User: The target is RPA-interacting protein A from Xenopus laevis, or possibly one domain of it.

Target sequence: MEAERRHRALYKGTTPPWKETYRKRCVERLKRNRSKLLDKFRQVGERIHGGVGGSFLVQEVMEEEWKAMQSENGSFPSMWKKEAFSQALNIMRDPDELATLEEIKQELLLEEKAMIEEFENILQFEEQCLDSVVELSTGDQIVCPVCNRNYLTVTSCFIVCQCGVYINTQSQGMSIEKLHSLLESSLTSHGYHCTKLPVFSVATELGGAASLFMSCQECDAMVVIL

Starting minibinder: SKEEEVKWIEDMIDFAEERMVRMMKRLRKRFKEKGIDPENAKKIEEILKLLFERMIEILERIKEAVEQ

Structure prediction before any mutation:
Amino acid sequence: MEAERRHRALYKGTTPPWKETYRKRCVERLKRNRSKLLDKFRQVGERIHGGVGGSFLVQEVMEEEWKAMQSENGSFPSMWKKEAFSQALNIMRDPDELATLEEIKQELLLEEKAMIEEFENILQFEEQCLDSVVELSTGDQIVCPVCNRNYLTVTSCFIVCQCGVYINTQSQGMSIEKLHSLLESSLTSHGYHCTKLPVFSVATELGGAASLFMSCQECDAMVVIL
Amino acid sequence: SKEEEVKWIEDMIDFAEERMVRMMKRLRKRFKEKGIDPENAKKIEEILKLLFERMIEILERIKEAVEQ
Repeated sequence: MEAERRHRALYKGTTPPWKETYRKRCVERLKRNRSKLLDKFRQVGERIHGGVGGSFLVQEVMEEEWKAMQSENGSFPSMWKKEAFSQALNIMRDPDELATLEEIKQELLLEEKAMIEEFENILQFEEQCLDSVVELSTGDQIVCPVCNRNYLTVTSCFIVCQCGVYINTQSQGMSIEKLHSLLESSLTSHGYHCTKLPVFSVATELGGAASLFMSCQECDAMVVIL
Repeated sequence: SKEEEVKWIEDMIDFAEERMVRMMKRLRKRFKEKGIDPENAKKIEEILKLLFERMIEILERIKEAVEQ
């Protein structure tokens, strides 16, 4: 029992806690420096081109935190206390240590990518709105089936009406022609078995997604249009 | 920390508001270039502004949830 405990302790000693500390501190430093990513988006004014392997902050964060841990009293290995990060990587020979640092880098790249995606979603929404202007200036109009008073605004990304109808159609791909076809086929299909005029409504599901329904109180039909 | 996450969401809201203002300026310029009827241009602007404001409202609700 004593020998097995010491043997397990030796194997656990090959997973040094300074790497876990370094990893956590790098993640926190990346989060503290998120404003630098925002400054980059403001400077460019468009989507930024960060490729795989390229990064805006990750190398700097790893270098700065390496330097910070070097200056502290702790479990940071004495063999690395005087080596800059890039030089330590050049002379580091243990493949497990190199793999661990690469895993930390990849985790930081994923965190950075998630932060970039939040801002890219906002930029994508702006682009969708601007693109919709081109579509609004062309072609046929559909009267809103919910209010029957206003024309719908239909783009590839959304359907809206002044009455308050809003449906995101980005996952489905939409056009005026496609929407007209969906509405017409639904009404025709209903007309084969019922003479009553159906009612259209919008329902918002959990998670905020909205759908357009056609229903009839006479025949109890209910059809999801989109 | 909570305070750091709230600040991040506030930064996202500020960015979204900046993009909305910039988008509205670009829309007005495009409407002039295309000679779009001013009454129709105003309706389009109101619709697109409402869509952007809904995105910002979602971010504000997320901020409130984090503050709880």

Where does the binder sit?

Model: Its first helix lies against target helices bearing R34, L38 and R42 and the stretch from F119 to V133. Its second helix meets that stretch too, and reaches the target's strand residues F158, V160 and Y166. All structures and binding outcomes here come from prediction, not measurement.

User: The first step is R54→A. Is that variant expected to keep, gain or lose binding?

Model: It is predicted to gain binding. Binder R54, in the second helix, rests against target Y166, whereas alanine has no steady partner. Elsewhere, binder I47 picks up target F158. Removing a long, charged side chain may let the helix settle against the hydrophobic strands. This variant becomes the running best.

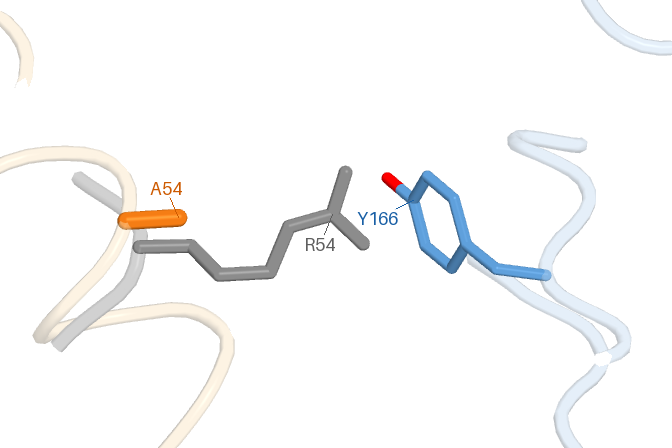
R54→A is shown near target Y166, with the old side chain gray, the new one orange and the target's residues blue. Each close-up shows one of several predicted models, with close polar atoms joined by dashes; only those that persist from model to model count as bonds in the text.

User: Would W8→D/R19→N/K34→L bind any differently from the running best?

Model: Yes, far more weakly, by prediction. In the running best, binder W8 lies against target R34 and F119, binder R19 forms a salt bridge with target E126, and binder K34 only grazes target V134. The variant cannot be placed reliably. Losing the ring and the salt bridge could both hurt, but their effects are not separated.

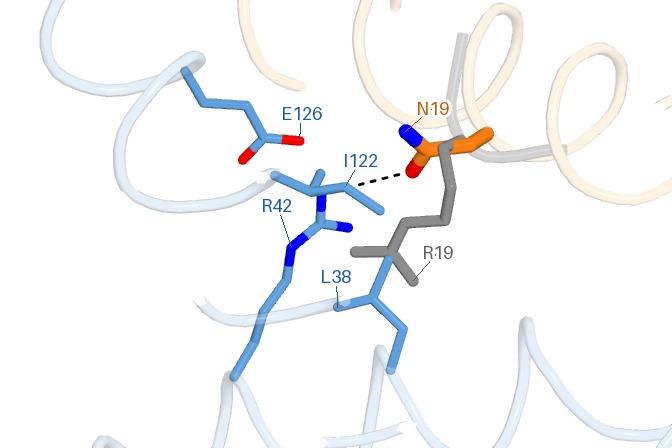
R19→N is shown with target L38, R42, I122 and E126, the old binder overlaid on the new pose.

User: Tell me what M12→Y/K34→L/F52→I does to affinity.

Model: It lowers predicted affinity sharply. Beforehand, binder M12 touches target E118 and F119, and binder F52 touches target F125 and E126. No dependable pose emerges afterwards. Reshaping these side chains may spoil the fit, although K34→L, shared with the previous step, could also contribute.

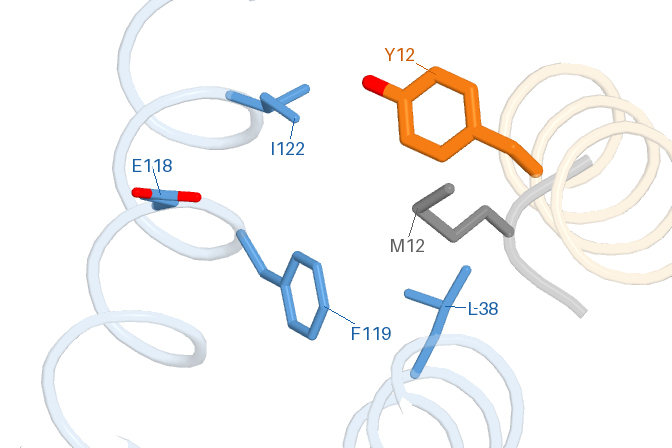
M12→Y is shown with target L38, E118, F119 and I122.

User: Is the binder worse after L48→D?

Model: No, it is expected to bind about the same. Binder L48 contacts target C129, V133 and F158, while aspartate keeps only C129. A new salt bridge from binder R30 to target D131 may offset the lost packing. The edit is not carried forward.

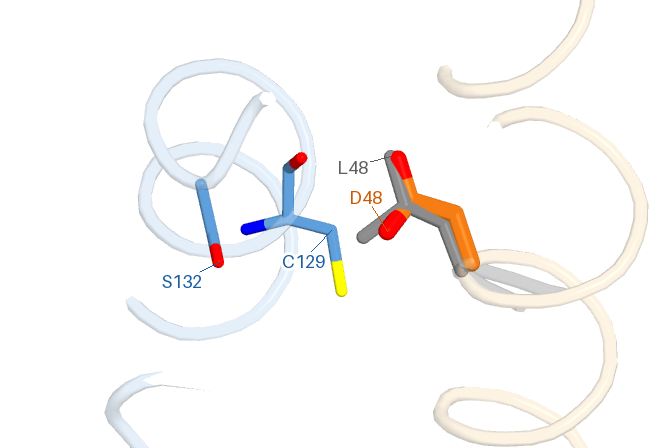
L48→D is shown with target C129 and S132, the old binder overlaid on the new pose.

User: Does N40→P/I44→Y retain, exceed or fall short of the running best's binding?

Model: It retains it in the prediction. Binder position 40 has no steady target contact with either residue. At binder position 44, tyrosine keeps target V133 and trades L136 for S137, suggesting room for a larger side chain. Neither edit is kept.

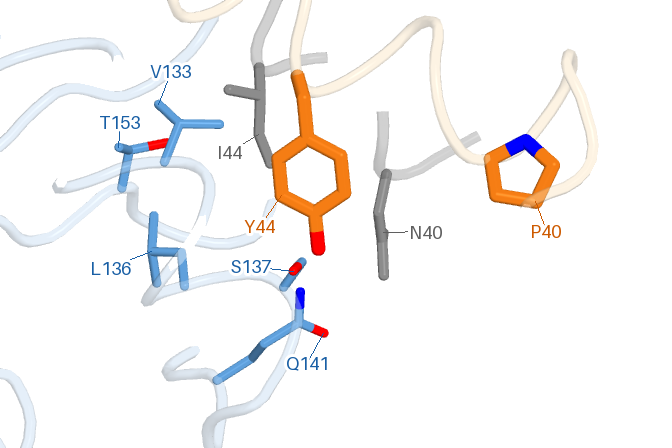
N40→P/I44→Y is shown with target V133, L136, S137, Q141 and T153.

User: Should E5→Q keep, gain or lose binding?

Model: It is expected to keep it. Binder E5 forms a salt bridge with target R34, which glutamine merely brushes, so that charge pair seems dispensable. The running best stands.

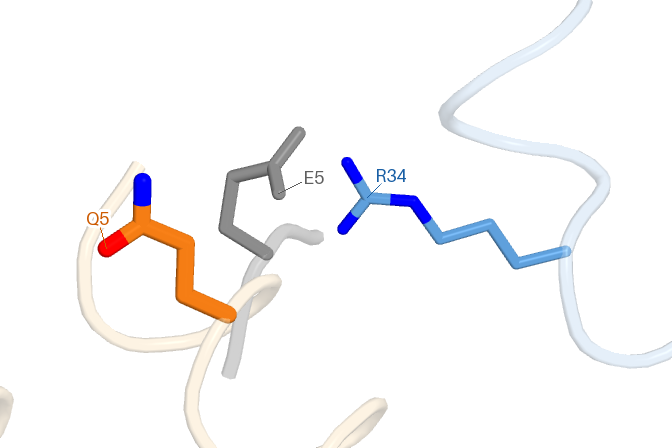
E5→Q is shown beside target R34.

User: Would D11→Q make any difference to binding?

Model: No, essentially none is predicted. Both side chains lean on target L38, a contact that needs no negative charge. The binder keeps D11.

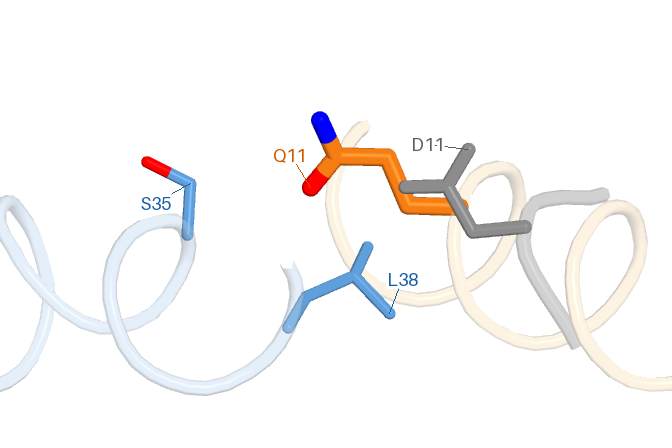
D11→Q is shown with target S35 and L38.

User: What does W8→Q do to affinity?

Model: It leaves computed affinity about unchanged. Like tryptophan, glutamine touches target R34 and hydrogen-bonds to target E118, though it gives up F119. The pose shifts, and binder D11 replaces binder E5 in pairing with target R34. A large ring thus seems optional here. The edit is not adopted.

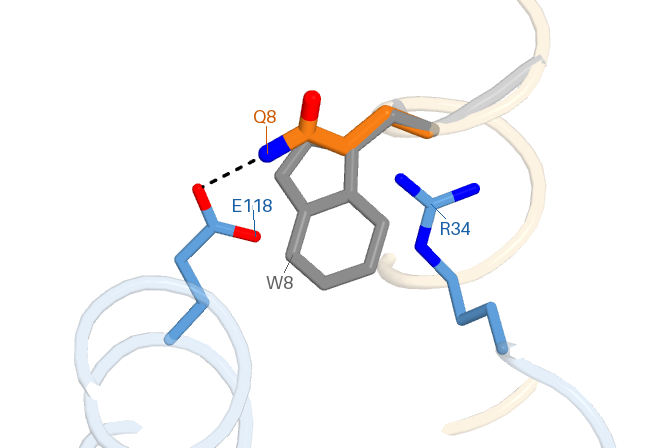
W8→Q is shown with target R34 and E118, the old binder overlaid on the new pose.

User: Is W8→L/R19→H/L48→I a worse binder than the running best?

Model: Yes, it is predicted to bind far worse. Its placement is too uncertain to read new contacts. Binder positions 8 and 48 each tolerate another substitution, so suspicion falls on binder R19, which lies along target I122 and L123 and pairs with E126. Histidine is shorter and mostly neutral, but this step does not isolate it.

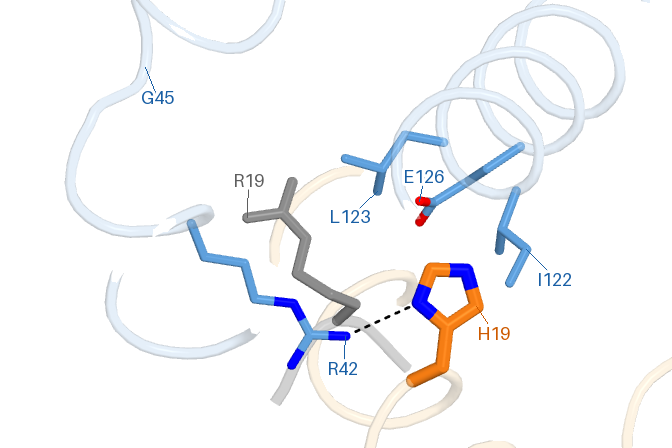
R19→H is shown with target R42, G45, I122, L123 and E126.

User: Determine whether D11→E/F15→W/L51→A retains, exceeds or falls short of the running best.

Model: It exceeds it in predicted binding. Binder E11 trades contact with target L38 for a hydrogen bond to target S35. Binder W15 occupies the same patch as phenylalanine, formed by target L38, F41, R42, F119, I122 and L123. Binder A51 keeps target F158 but loses F125 and Y166.

The larger ring may fill its mostly hydrophobic patch better, and glutamate's reach may help, though no single edit can be credited. All three enter the running best.

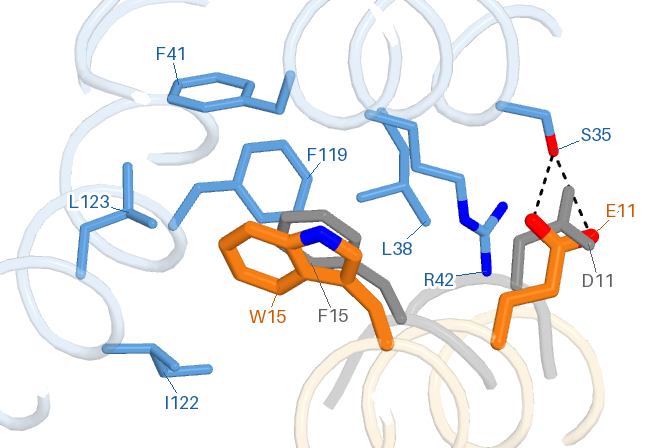
D11→E/F15→W is shown with target S35, L38, F41, R42, F119, I122 and L123.

User: Is W8→Y/I58→V likely to keep, gain or lose binding?

Model: It is predicted to keep it. Binder Y8 holds on to target R34 and F119, exchanging contact with L38 for a hydrogen bond to E118. Binder V58 keeps target Y166 but loses G208. Both edits are conservative, and neither is carried forward.

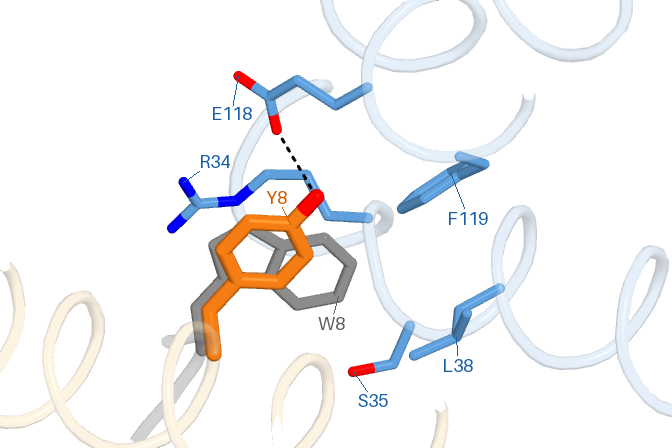
W8→Y is shown with target R34, S35, L38, E118 and F119.

User: Would M23→F/A51→L bind any differently?

Model: No, modelled binding is about the same. Binder F23 stays on target E126 and swaps C129 for L130, while binder position 51 moves from target F158 to V160 and Y166. The pose shifts, so gains and losses may cancel. The running best is unchanged.

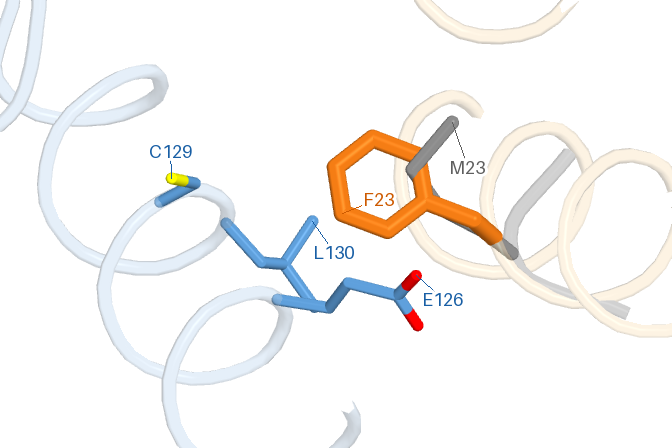
M23→F is shown with target E126, C129 and L130.

User: Tell me what E18→D/R19→K/R22→Y does to affinity.

Model: It lowers predicted affinity. The shorter binder D18 loses the salt bridge to target R42. Binder K19 still pairs with target E126 but lets go of I122, L123 and the G45 backbone. Binder Y22 lies against target R42, L123 and E126, without arginine's salt bridge to E126. The pose also shifts. Reach may matter as well as charge, though the edits cannot be judged separately.

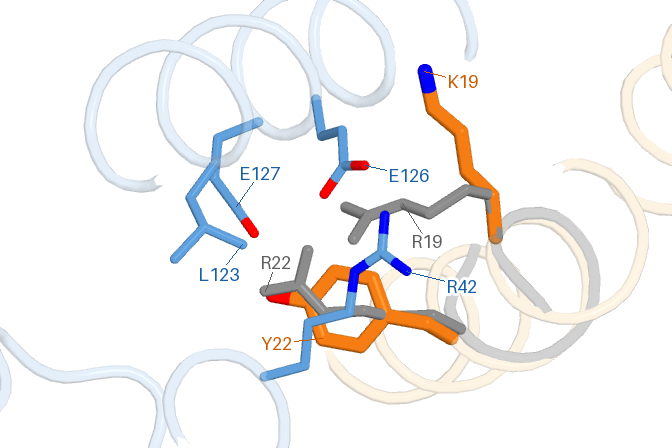
R19→K/R22→Y is shown with target R42, L123, E126 and E127, the old binder overlaid on the new pose.

User: Is the binder worse after A51→L alone?

Model: Yes, it is expected to bind worse. Leucine adds target V160 to the F158 contact, but binder M12 loses target F119 and binder R22 loses its salt bridge to target E126. Bulk on the second helix may disturb how the first sits. The comparison also suggests that M23→F offsets this cost in the earlier pair. A51 stays in the running best.

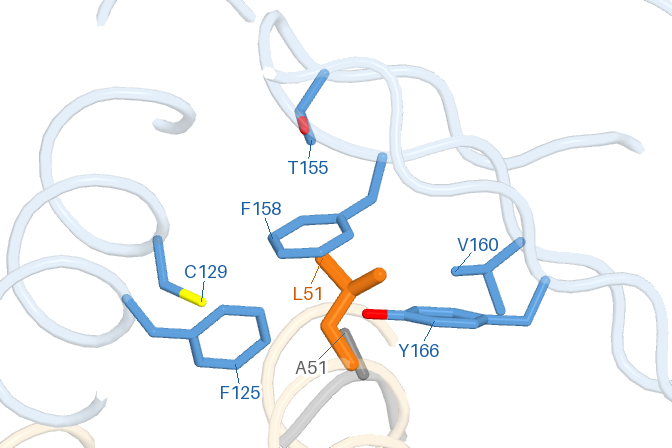
A51→L is shown with target F125, C129, T155, F158, V160 and Y166.

User: Does R30→E/L48→F/A54→R retain, exceed or fall short of the running best?

Model: It falls far short in predicted binding. Binder R30 hydrogen-bonds to the backbone of target L130 and touches V133, whereas glutamate hardly reaches L130. Binder F48 and R54 keep their predecessors' partners. An acid near the target's acidic helix may be unfavorable, and A54→R reverses an earlier gain, but the contacts do not apportion the loss.

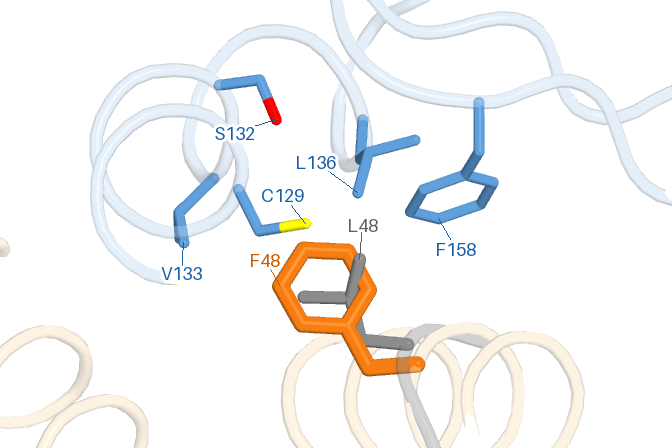
L48→F is shown with target C129, S132, V133, L136 and F158.

User: Is A16→K/A51→L expected to keep, gain or lose binding?

Model: It is expected to gain a great deal. Binder A16 only skims target I122, while lysine forms a salt bridge with target E126. Binder L51 adds target C129 and Y166 to F158. Since A51→L alone is unfavorable on the same background, the gain points to A16→K, at least alongside leucine, probably through the new charge pair. Both edits join the running best.

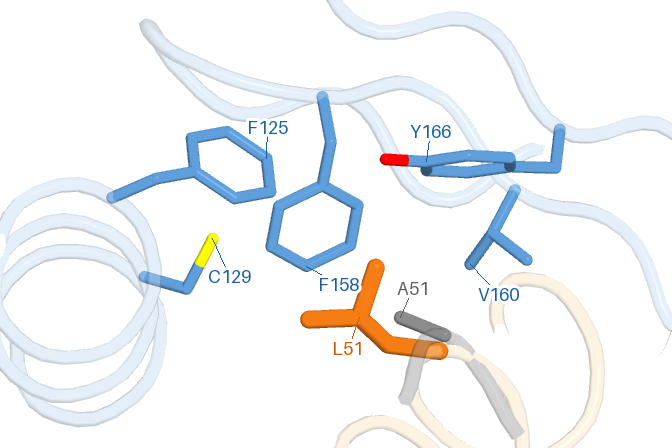
A51→L is shown with target F125, C129, F158, V160 and Y166.

User: Would E11→L/R30→Q/L51→G bind any differently?

Model: Yes, far more weakly in the prediction. Binder L11 keeps packing contacts but cannot make glutamate's hydrogen bond to target S35 or its salt bridge to R42. Binder Q30 loses salt bridges to target E127 and D131. Binder G51 gives up nearly all of leucine's packing and may loosen the helix. The pose shifts, and the bridge from binder K16 to target E126 breaks. Any of these could contribute, and the edits are dropped.

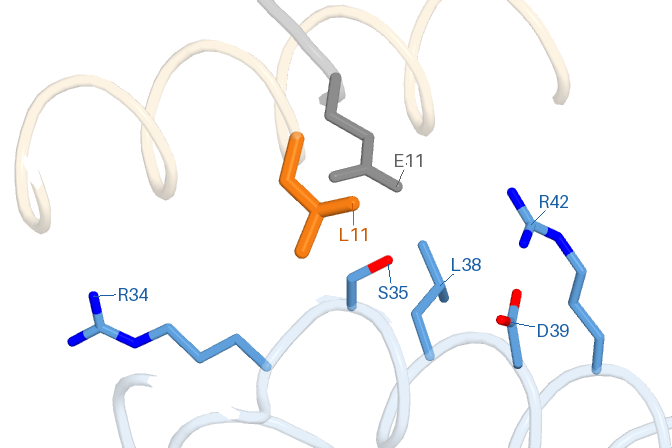
E11→L is shown with target R34, S35, L38, D39 and R42.

User: What does R26→N do to affinity?

Model: It leaves expected affinity essentially unchanged. Binder R26 pairs with target E127 and rests on L130, while asparagine scarcely meets either. A new salt bridge from binder R22 to target E46 may compensate. The running best keeps R26.

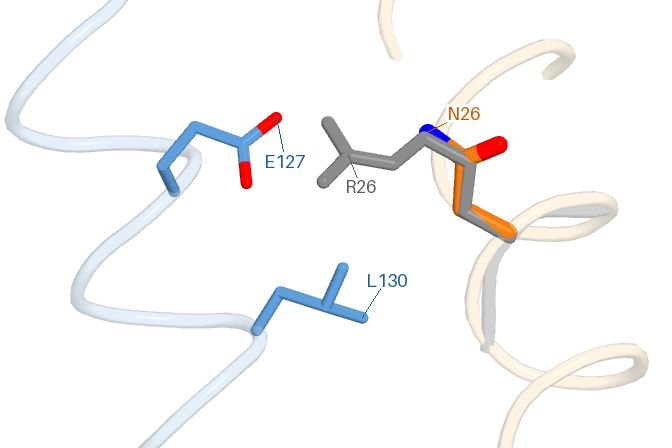
R26→N is shown with target E127 and L130.

User: Which design is best overall?

Model: The one carrying D11→E/F15→W/A16→K/R54→A, with binder position 51 back at its starting leucine. It is predicted to bind far better than the start, and its interface is modelled with confidence.

Final sequence: SKEEEVKWIEEMIDWKEERMVRMMKRLRKRFKEKGIDPENAKKIEEILKLLFEAMIEILERIKEAVEQ

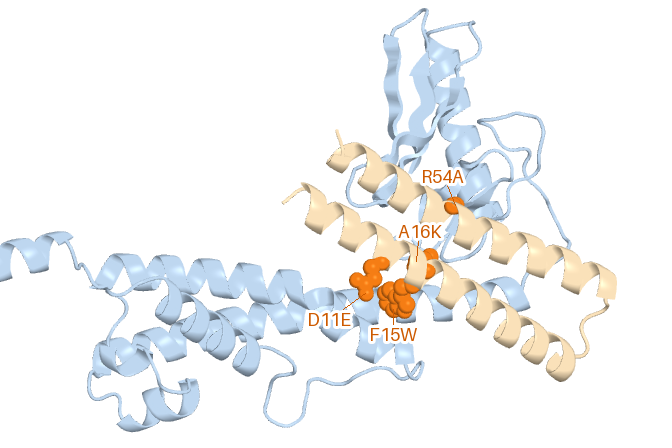
The final complex is shown with the target pale blue, the binder pale orange and the side chains that differ from the start as orange spheres.

User: What does this target want from a binder?

Model: The predictions favor hydrophobic packing flanked by long, complementary charges. On the first helix, that means a large aromatic at binder position 15 against target L38, F119, I122 and L123. Binder K16 and R19 meet target E126, binder R30 meets target E127 and D131, and binder E11 and E18 meet target R42. Of these, K16 has the clearest support, while the others are tested only in combinations.

On the second helix, they favor alanine over arginine at binder position 54, beside target Y166. The best design covers the target's strands with binder I47, L50, L51 and I58, though the preferred size at position 51 depends on the rest of the binder.

Binder positions 5, 8, 26, 44 and 48 each accept some change. The predictions argue against combinations that replace binder R19, strip the positive charge from R30, or reshape M12 and F52 together.